Student: The target is a bacterial BolA family transcriptional regulator, with the sequence: MNANDIKSILTSVFNPSQIEVVDDSGRHKRHKEAKTHGGGHYSVRIVSEMFAGKTLIERHQMIYQALVMPRPEIHALSIVARIEKEI

The starting binder is: MSEEEEVALALLNVIFEYIYGDFDEDEKEELFERALKFLRKRYKDEFSDEEKEKALRKLLKELEETPGFNLDNVDPEEIIEDFRITARRVKEEQ

The two are predicted to dock like this:
Amino acid sequence: MNANDIKSILTSVFNPSQIEVVDDSGRHKRHKEAKTHGGGHYSVRIVSEMFAGKTLIERHQMIYQALVMPRPEIHALSIVARIEKEI
Amino acid sequence: MSEEEEVALALLNVIFEYIYGDFDEDEKEELFERALKFLRKRYKDEFSDEEKEKALRKLLKELEETPGFNLDNVDPEEIIEDFRITARRVKEEQ
Repeated sequence: MNANDIKSILTSVFNPSQIEVVDDSGRHKRHKEAKTHGGGHYSVRIVSEMFAGKTLIERHQMIYQALVMPRPEIHALSIVARIEKEI
Repeated sequence: MSEEEEVALALLNVIFEYIYGDFDEDEKEELFERALKFLRKRYKDEFSDEEKEKALRKLLKELEETPGFNLDNVDPEEIIEDFRITARRVKEEQ
């Protein structure tokens, strides 16, 4: 699973107007053992009206559920989930 | 987004690592390092460690009030202590 796979899953679930998924693994100050897992660090920026009326915590929860977290392929996620009126 | 929201998002990302991650005690002590280095690079000393801790406590309280989480293995005071240890370490590395 890579950034494009994450983007595809989140696009399918949230039908976003904007989505960007970036693999941050090279910049991560990671735990000593992370290199043996194959898991990456990803930053997700997503804009979807499905987040309307949801708190930051609820939006994180929705994304974690869509990705069926935890997963060995995803070591860490940084999430910014917004709606159009917030951008 | 507001600066306060960006601080909250950085801390919230770490909280979710506690909920969904499988980290040993050494790894847990390092979870806040990325977030705190990011916030210091972006905002320097604009937000004190005490203000960040207050934001973290607010998020943990809100989390407890939000349905749908398995929090049986989430100890808010452990998370706060890990934050304090890491914040001190990151500050001293300057």

Tutor: Every structure and binding outcome here is a prediction from modeled complexes, not a measurement.

Student: The binder's Leu9, in its first helix, rests against the target's Leu56 and Val80. Does swapping Leu9 to Ala do anything to binding?

Tutor: Yes, it is predicted to weaken it. Ala9 keeps target Leu56 but no longer reaches Val80, so a methyl group is probably too short for this site. The starting design remains the incumbent.

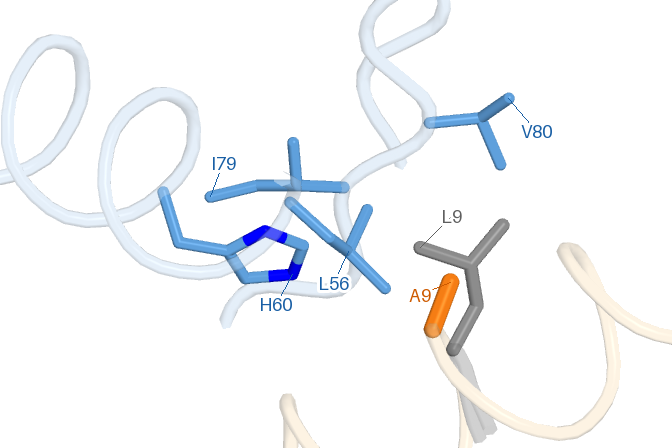
Leu9 to Ala, with the old side chain gray, the new one orange, and target residues Leu56, His60, Ile79 and Val80 blue. Dashes in these pictures mark polar contacts in a single prediction; the text counts only contacts that most of the models share.

Student: Phe16, in the same helix, lies against the target's His60, Gln61 and Tyr64. Would Phe16 to Met be expected to raise or lower binding?

Tutor: Lower it, the model predicts, and by a lot. Met16 still meets His60 and Tyr64 but loses Gln61, and a new contact between binder Phe23 and target Ala76 doesn't compensate. A flexible chain probably fills this spot less well than a flat ring.

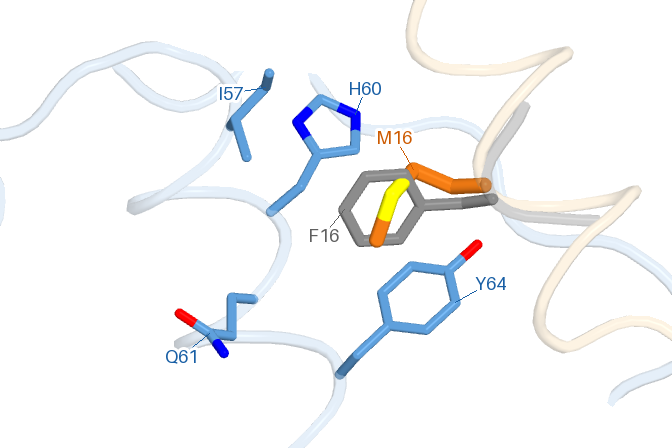
Phe16 to Met, beside target His60, Gln61 and Tyr64.

Student: Leu59, in the binder's third helix, only grazes target Ile57. Would Leu59 to Lys be worth keeping?

Tutor: No, predicted binding declines sharply. Lys59 brushes target Leu56 and Ile57, and binder Asn13 gains a hydrogen bond to target Ser78. But binder Leu9 leaves Leu56, and binder Gly68 loses its backbone hydrogen bond to target Gln61. A charge here may unsettle the nonpolar packing that positions those residues.

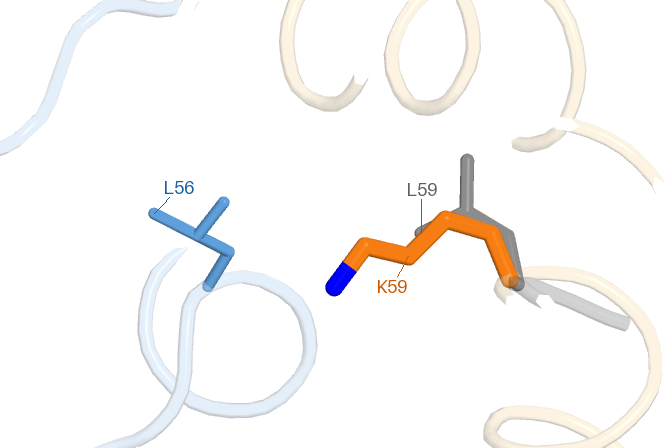
Leu59 to Lys, near target Leu56.

Student: Phe69 sits in a binder loop, against the target's Ile57 and Gln61. Does Phe69 to Tyr make the binder stickier?

Tutor: No, far less sticky in the model. Tyr69 keeps only Gln61, and binder Pro67 and Gly68 lose their backbone hydrogen bonds to that residue. Binder Leu9 also leaves target Leu56, though binder Glu6 gains a salt bridge to target Arg82. The added hydroxyl seems poorly accommodated and may displace the loop.

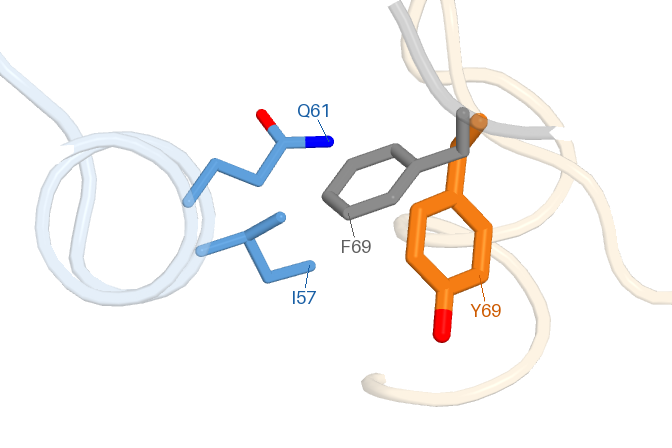
Phe69 to Tyr, beside target Ile57 and Gln61.

Student: In another binder loop, Phe23 leans on target His75. With Phe23 to Tyr, would predicted binding get stronger?

Tutor: No, it is expected to stay about the same. Tyr23 keeps the contact and adds a hydrogen bond to the His75 backbone. That bond may merely replace one with water.

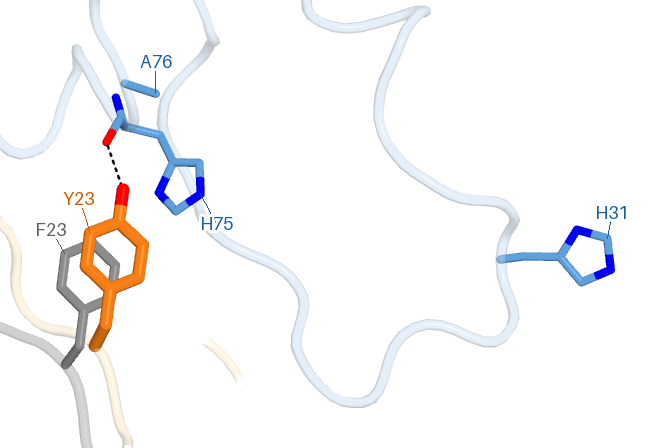
Phe23 to Tyr, with target His31, His75 and Ala76.

Student: Does Phe23 to His, a smaller ring against target His75, do anything to binding?

Tutor: Not really, the prediction is neutral. His23 also lies against His75 and bonds to its backbone. Apparently neither ring size nor that bond matters much, so Phe23 stays.

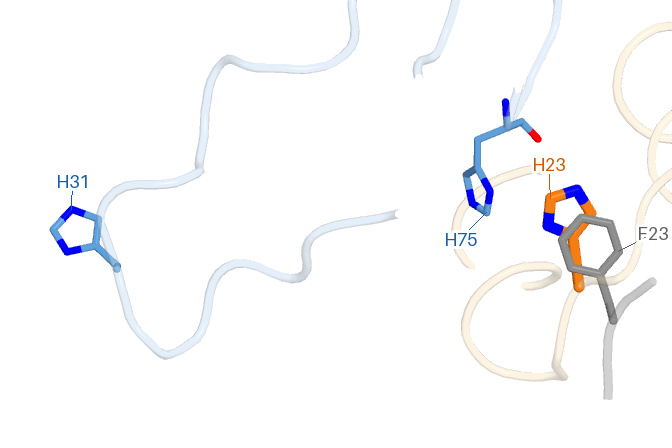
Phe23 to His, with target His31 and His75.

Student: Back to the ring that meets target His60, Gln61 and Tyr64. Would Phe16 to Asn be expected to raise or lower binding?

Tutor: Lower it greatly, by the prediction. The binder no longer finds a reliable placement, so there are no new contacts to describe. Together with the methionine result, this suggests the site needs a broad aromatic surface.

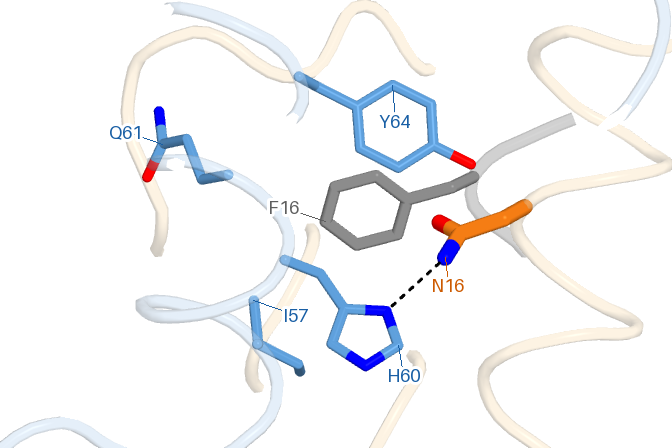
Phe16 to Asn, with target Ile57, His60, Gln61 and Tyr64.

Student: Would Leu9 to Glu be worth keeping, where the leucine touches target Leu56 and Val80?

Tutor: Yes, predicted binding improves. Glu9 keeps both contacts while adding a salt bridge to target Arg82 and a hydrogen bond to the backbone of target Ala81. Binder Met1 also settles against Leu56. Glutamate's carbon stem probably does the leucine's job while its charged tip reaches polar partners. This design becomes the incumbent.

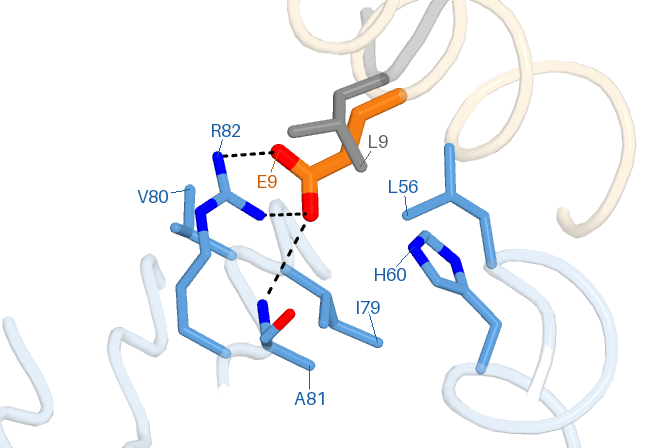
Leu9 to Glu, with target Leu56, Val80, Ala81 and Arg82.

Student: On that incumbent, does Phe69 to Glu, at the loop's contact with target Ile57 and Gln61, make the binder stickier?

Tutor: No, it is predicted to be much less sticky, and the model can't place the binder with confidence. A carboxylate beside Ile57 would likely shed water without finding a charged partner.

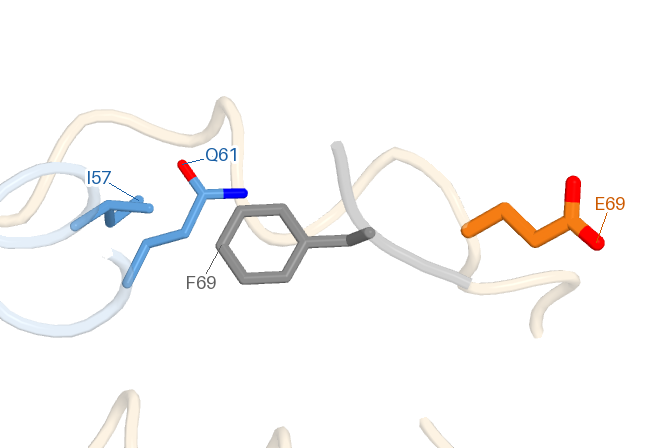
Phe69 to Glu, overlaid on the incumbent's pose, with target Ile57 and Gln61.

Student: And with Phe69 to Ile, facing the same target residues, would binding be expected to get stronger?

Tutor: No, modeled binding stays about the same, and Phe69 stays too. Ile69 touches Gln61 but not Ile57, so losing Ile57 alone is unlikely to explain the tyrosine result. The position seems to need a nonpolar side chain, with the ring optional.

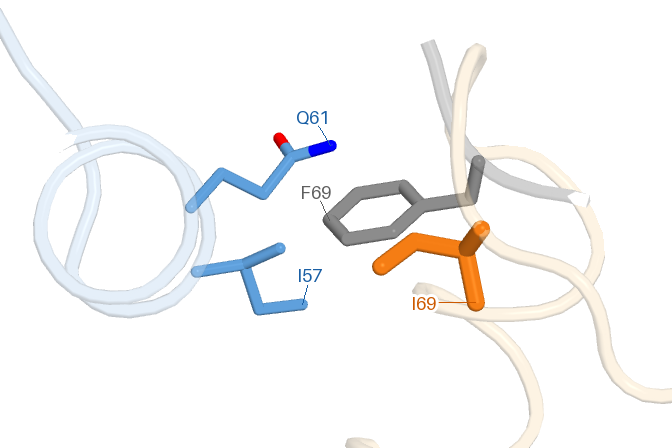
Phe69 to Ile, beside target Ile57 and Gln61.

Student: Tyr20, in the binder's first helix, rests on the target's Tyr64 and Met69. Does Tyr20 to Asn do anything to binding?

Tutor: Yes, it weakens it greatly in the prediction. Asn20 keeps Tyr64 but loses Met69. Binder Thr66 and Phe69 come off target Ile57, and binder Pro67 loses its bond to target Gln61. Binder Asn13 gains contact with target His60, and binder Glu17 bonds to the backbone of target Leu77, but that isn't enough. The large ring probably helps seat the whole binder.

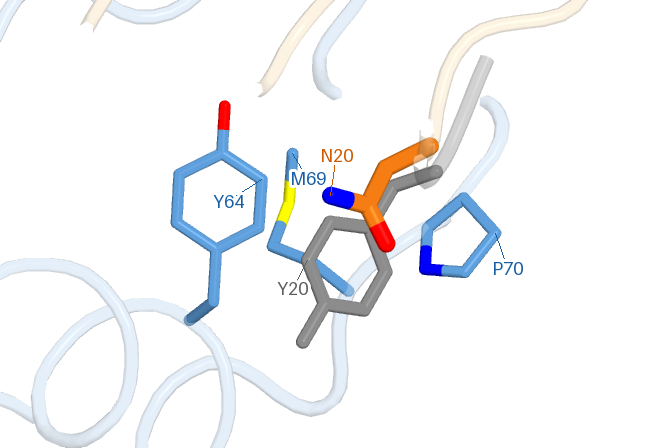
Tyr20 to Asn, with target Tyr64, Met69 and Pro70.

Student: The binder's Glu30, in its second helix, sits near the target's Glu33, also negative. Would Glu30 to Gln be predicted to raise or lower binding?

Tutor: Neither, binding is expected to be unchanged. Gln30 removes the pairing of like charges but makes no lasting target contact. Any repulsion was probably weak and screened by water.

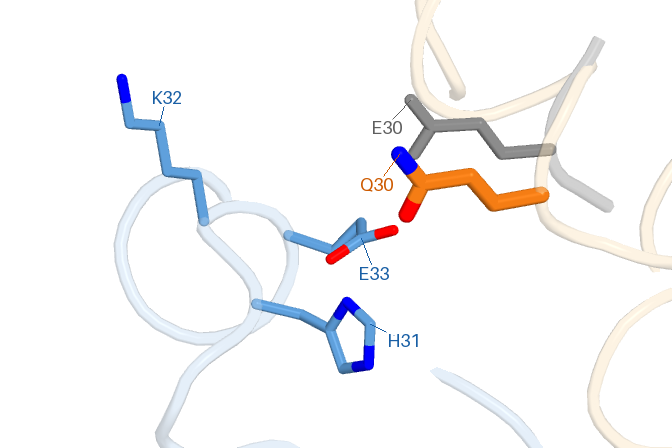
Glu30 to Gln, near target His31, Lys32 and Glu33.

Student: The incumbent's Glu9 engages target Leu56, Val80, Ala81 and Arg82. Would Glu9 to Ser be worth keeping?

Tutor: No, predicted binding declines. Ser9 trades all of those for a hydrogen bond to the backbone of target Ile79. Binder Met1 and Arg34 stop resting on target Leu56 and His28, respectively, although binder Glu6 picks up Arg82. As with alanine, short reach is the likely problem, and polarity alone doesn't fix it.

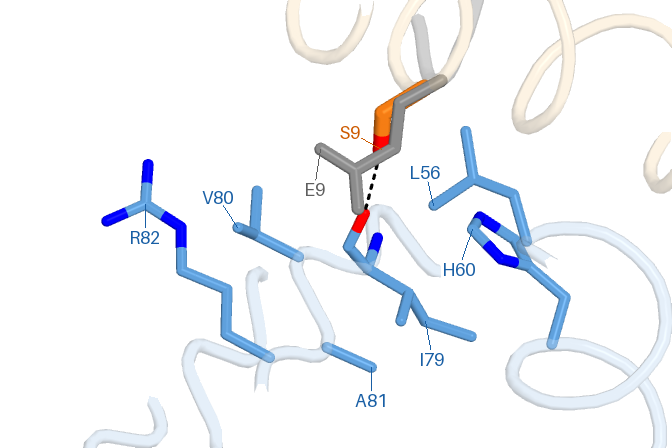
Glu9 to Ser, with target Leu56, Ile79, Val80, Ala81 and Arg82.

Student: Does Phe23 to Ser, removing the ring that leans on target His75, make the binder stickier?

Tutor: No, about equally sticky in the model. Ser23 hardly reaches His75. Binder Glu17 and Leu59 gain contact with target Ala76 and Ile57, respectively, while binder Arg34 stops resting on target His28. Since tyrosine and histidine are also neutral, position 23 probably contributes little.

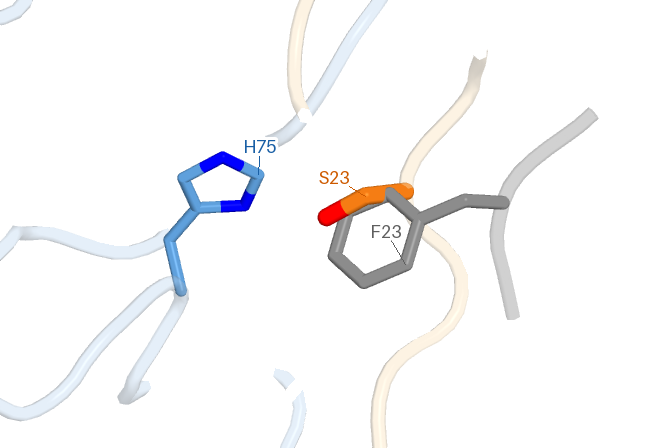
Phe23 to Ser, beside target His75.

Student: The binder's own Glu33, in its second helix, just brushes target His31. With Glu33 to Ser, would modeled binding get stronger?

Tutor: No, it is predicted to stay about the same. Ser33 has no consistent partner on the target, and there was probably little to lose.

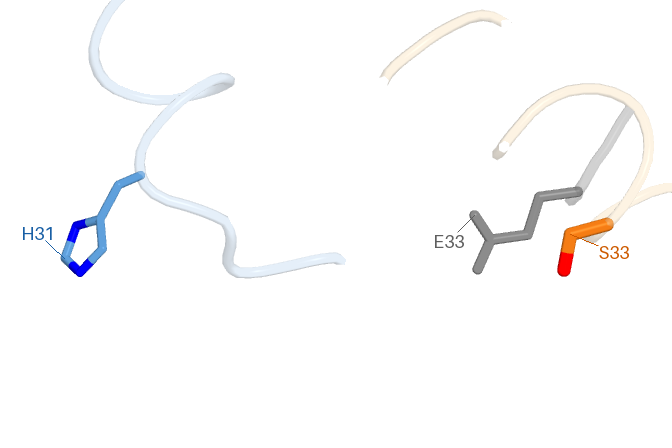
Binder Glu33 to Ser, near target His31.

Student: Glu17, in the binder's first helix, makes glancing contact with target Ala76. Does Glu17 to Gln do anything to binding?

Tutor: Yes, it is predicted to strengthen it. Gln17 forms a hydrogen bond to the backbone of target Leu77, and binder Glu9 now also touches and bonds to target His60. A neutral amide can both donate and accept hydrogen bonds and is cheaper to bury than a carboxylate, which plausibly suits this strand. This design, with Glu9 and Gln17, is the new incumbent.

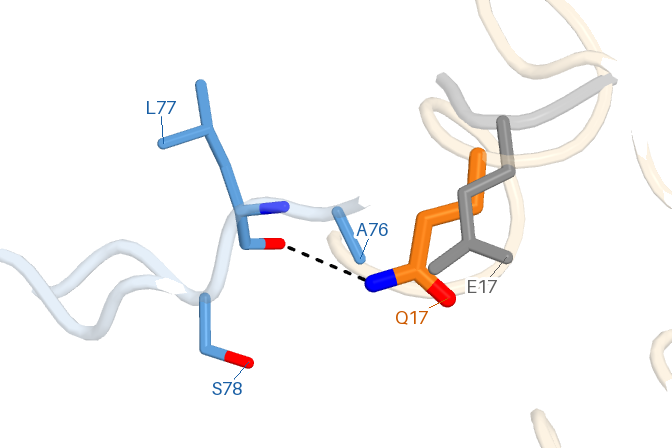
Glu17 to Gln, beside target Ala76, Leu77 and Ser78.

Student: Asp26, in the binder's second helix, has no persistent target contact. Would Asp26 to Asn be expected to raise or lower binding?

Tutor: Neither, predicted binding barely moves. Asn26 finds no steady partner either, so removing a charge here appears to matter little. Asp26 stays.

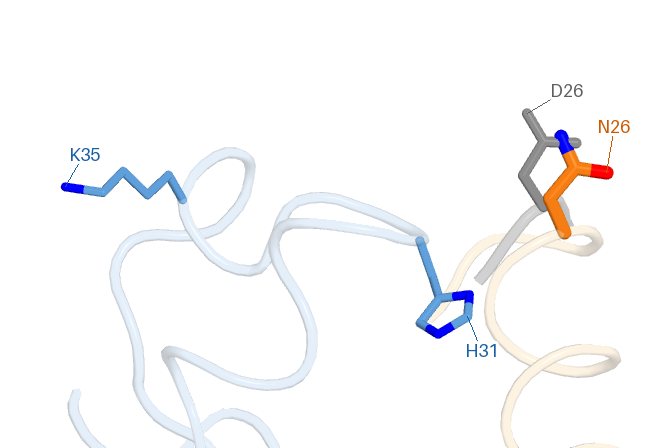
Asp26 to Asn, with target His31 and Lys35.

Student: The binder's Met1 lies against target Leu56, Arg82 and Glu86, and its backbone hydrogen-bonds to that of Glu86. Would Met1 to Pro be worth keeping?

Tutor: No, predicted binding falls steeply, and no dependable binding arrangement emerges. Proline's short, rigid ring may spoil both the packing and the backbone geometry, but without a trustworthy structure the cause is uncertain.

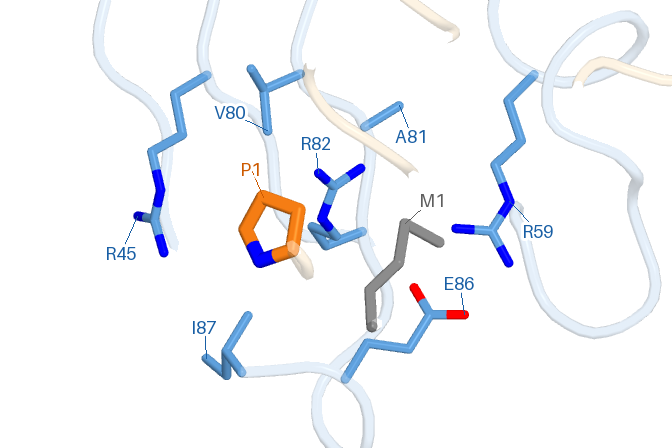
Met1 to Pro, overlaid on the incumbent's pose, with target Val80, Arg82 and Glu86.

Student: Which design is best overall?

Tutor: The incumbent, carrying Leu9 to Glu and Glu17 to Gln. It is predicted to bind far better than the start, with a confidently modeled interface. Its sequence is: MSEEEEVAEALLNVIFQYIYGDFDEDEKEELFERALKFLRKRYKDEFSDEEKEKALRKLLKELEETPGFNLDNVDPEEIIEDFRITARRVKEEQ

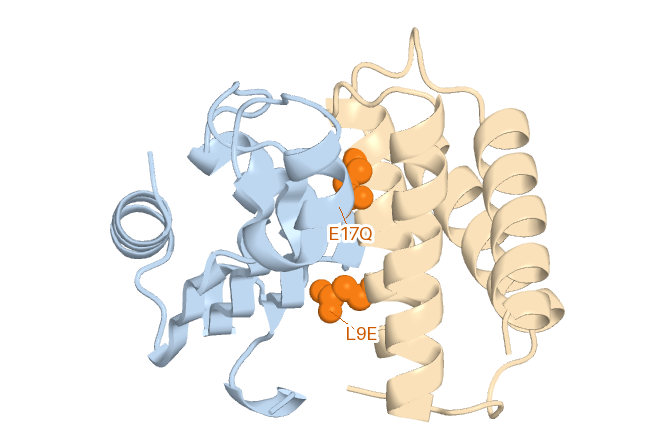
The final complex, with the target pale blue, the binder pale orange, and the side chains that differ from the start as orange spheres.

Student: So what does this target want from a binder?

Tutor: The predictions favor a first helix that offers nonpolar bulk to the target's helical surface and polar groups to its strands. The bulk comes from aromatic Phe16, against target His60, Gln61 and Tyr64, and Tyr20, against target Tyr64 and Met69. Position 9 does best with glutamate, long enough to reach target Leu56 and Val80 and charged to pair with Arg82. Position 17 prefers a neutral amide facing the target's Leu77 backbone. Binder Leu12 and Asn13 add packing and hydrogen bonding, though neither is varied here.

The models also favor keeping Met1 and Leu59, along with a nonpolar residue at 69, in the loop whose backbone bonds to target Gln61. Binder positions 23, 26, 30 and 33 tolerate the swaps tried, without gain. The things to avoid, by these predictions, are short side chains at 9, losing the rings at 16 or 20, lysine at 59, a hydroxyl or charge at 69, and proline at position 1.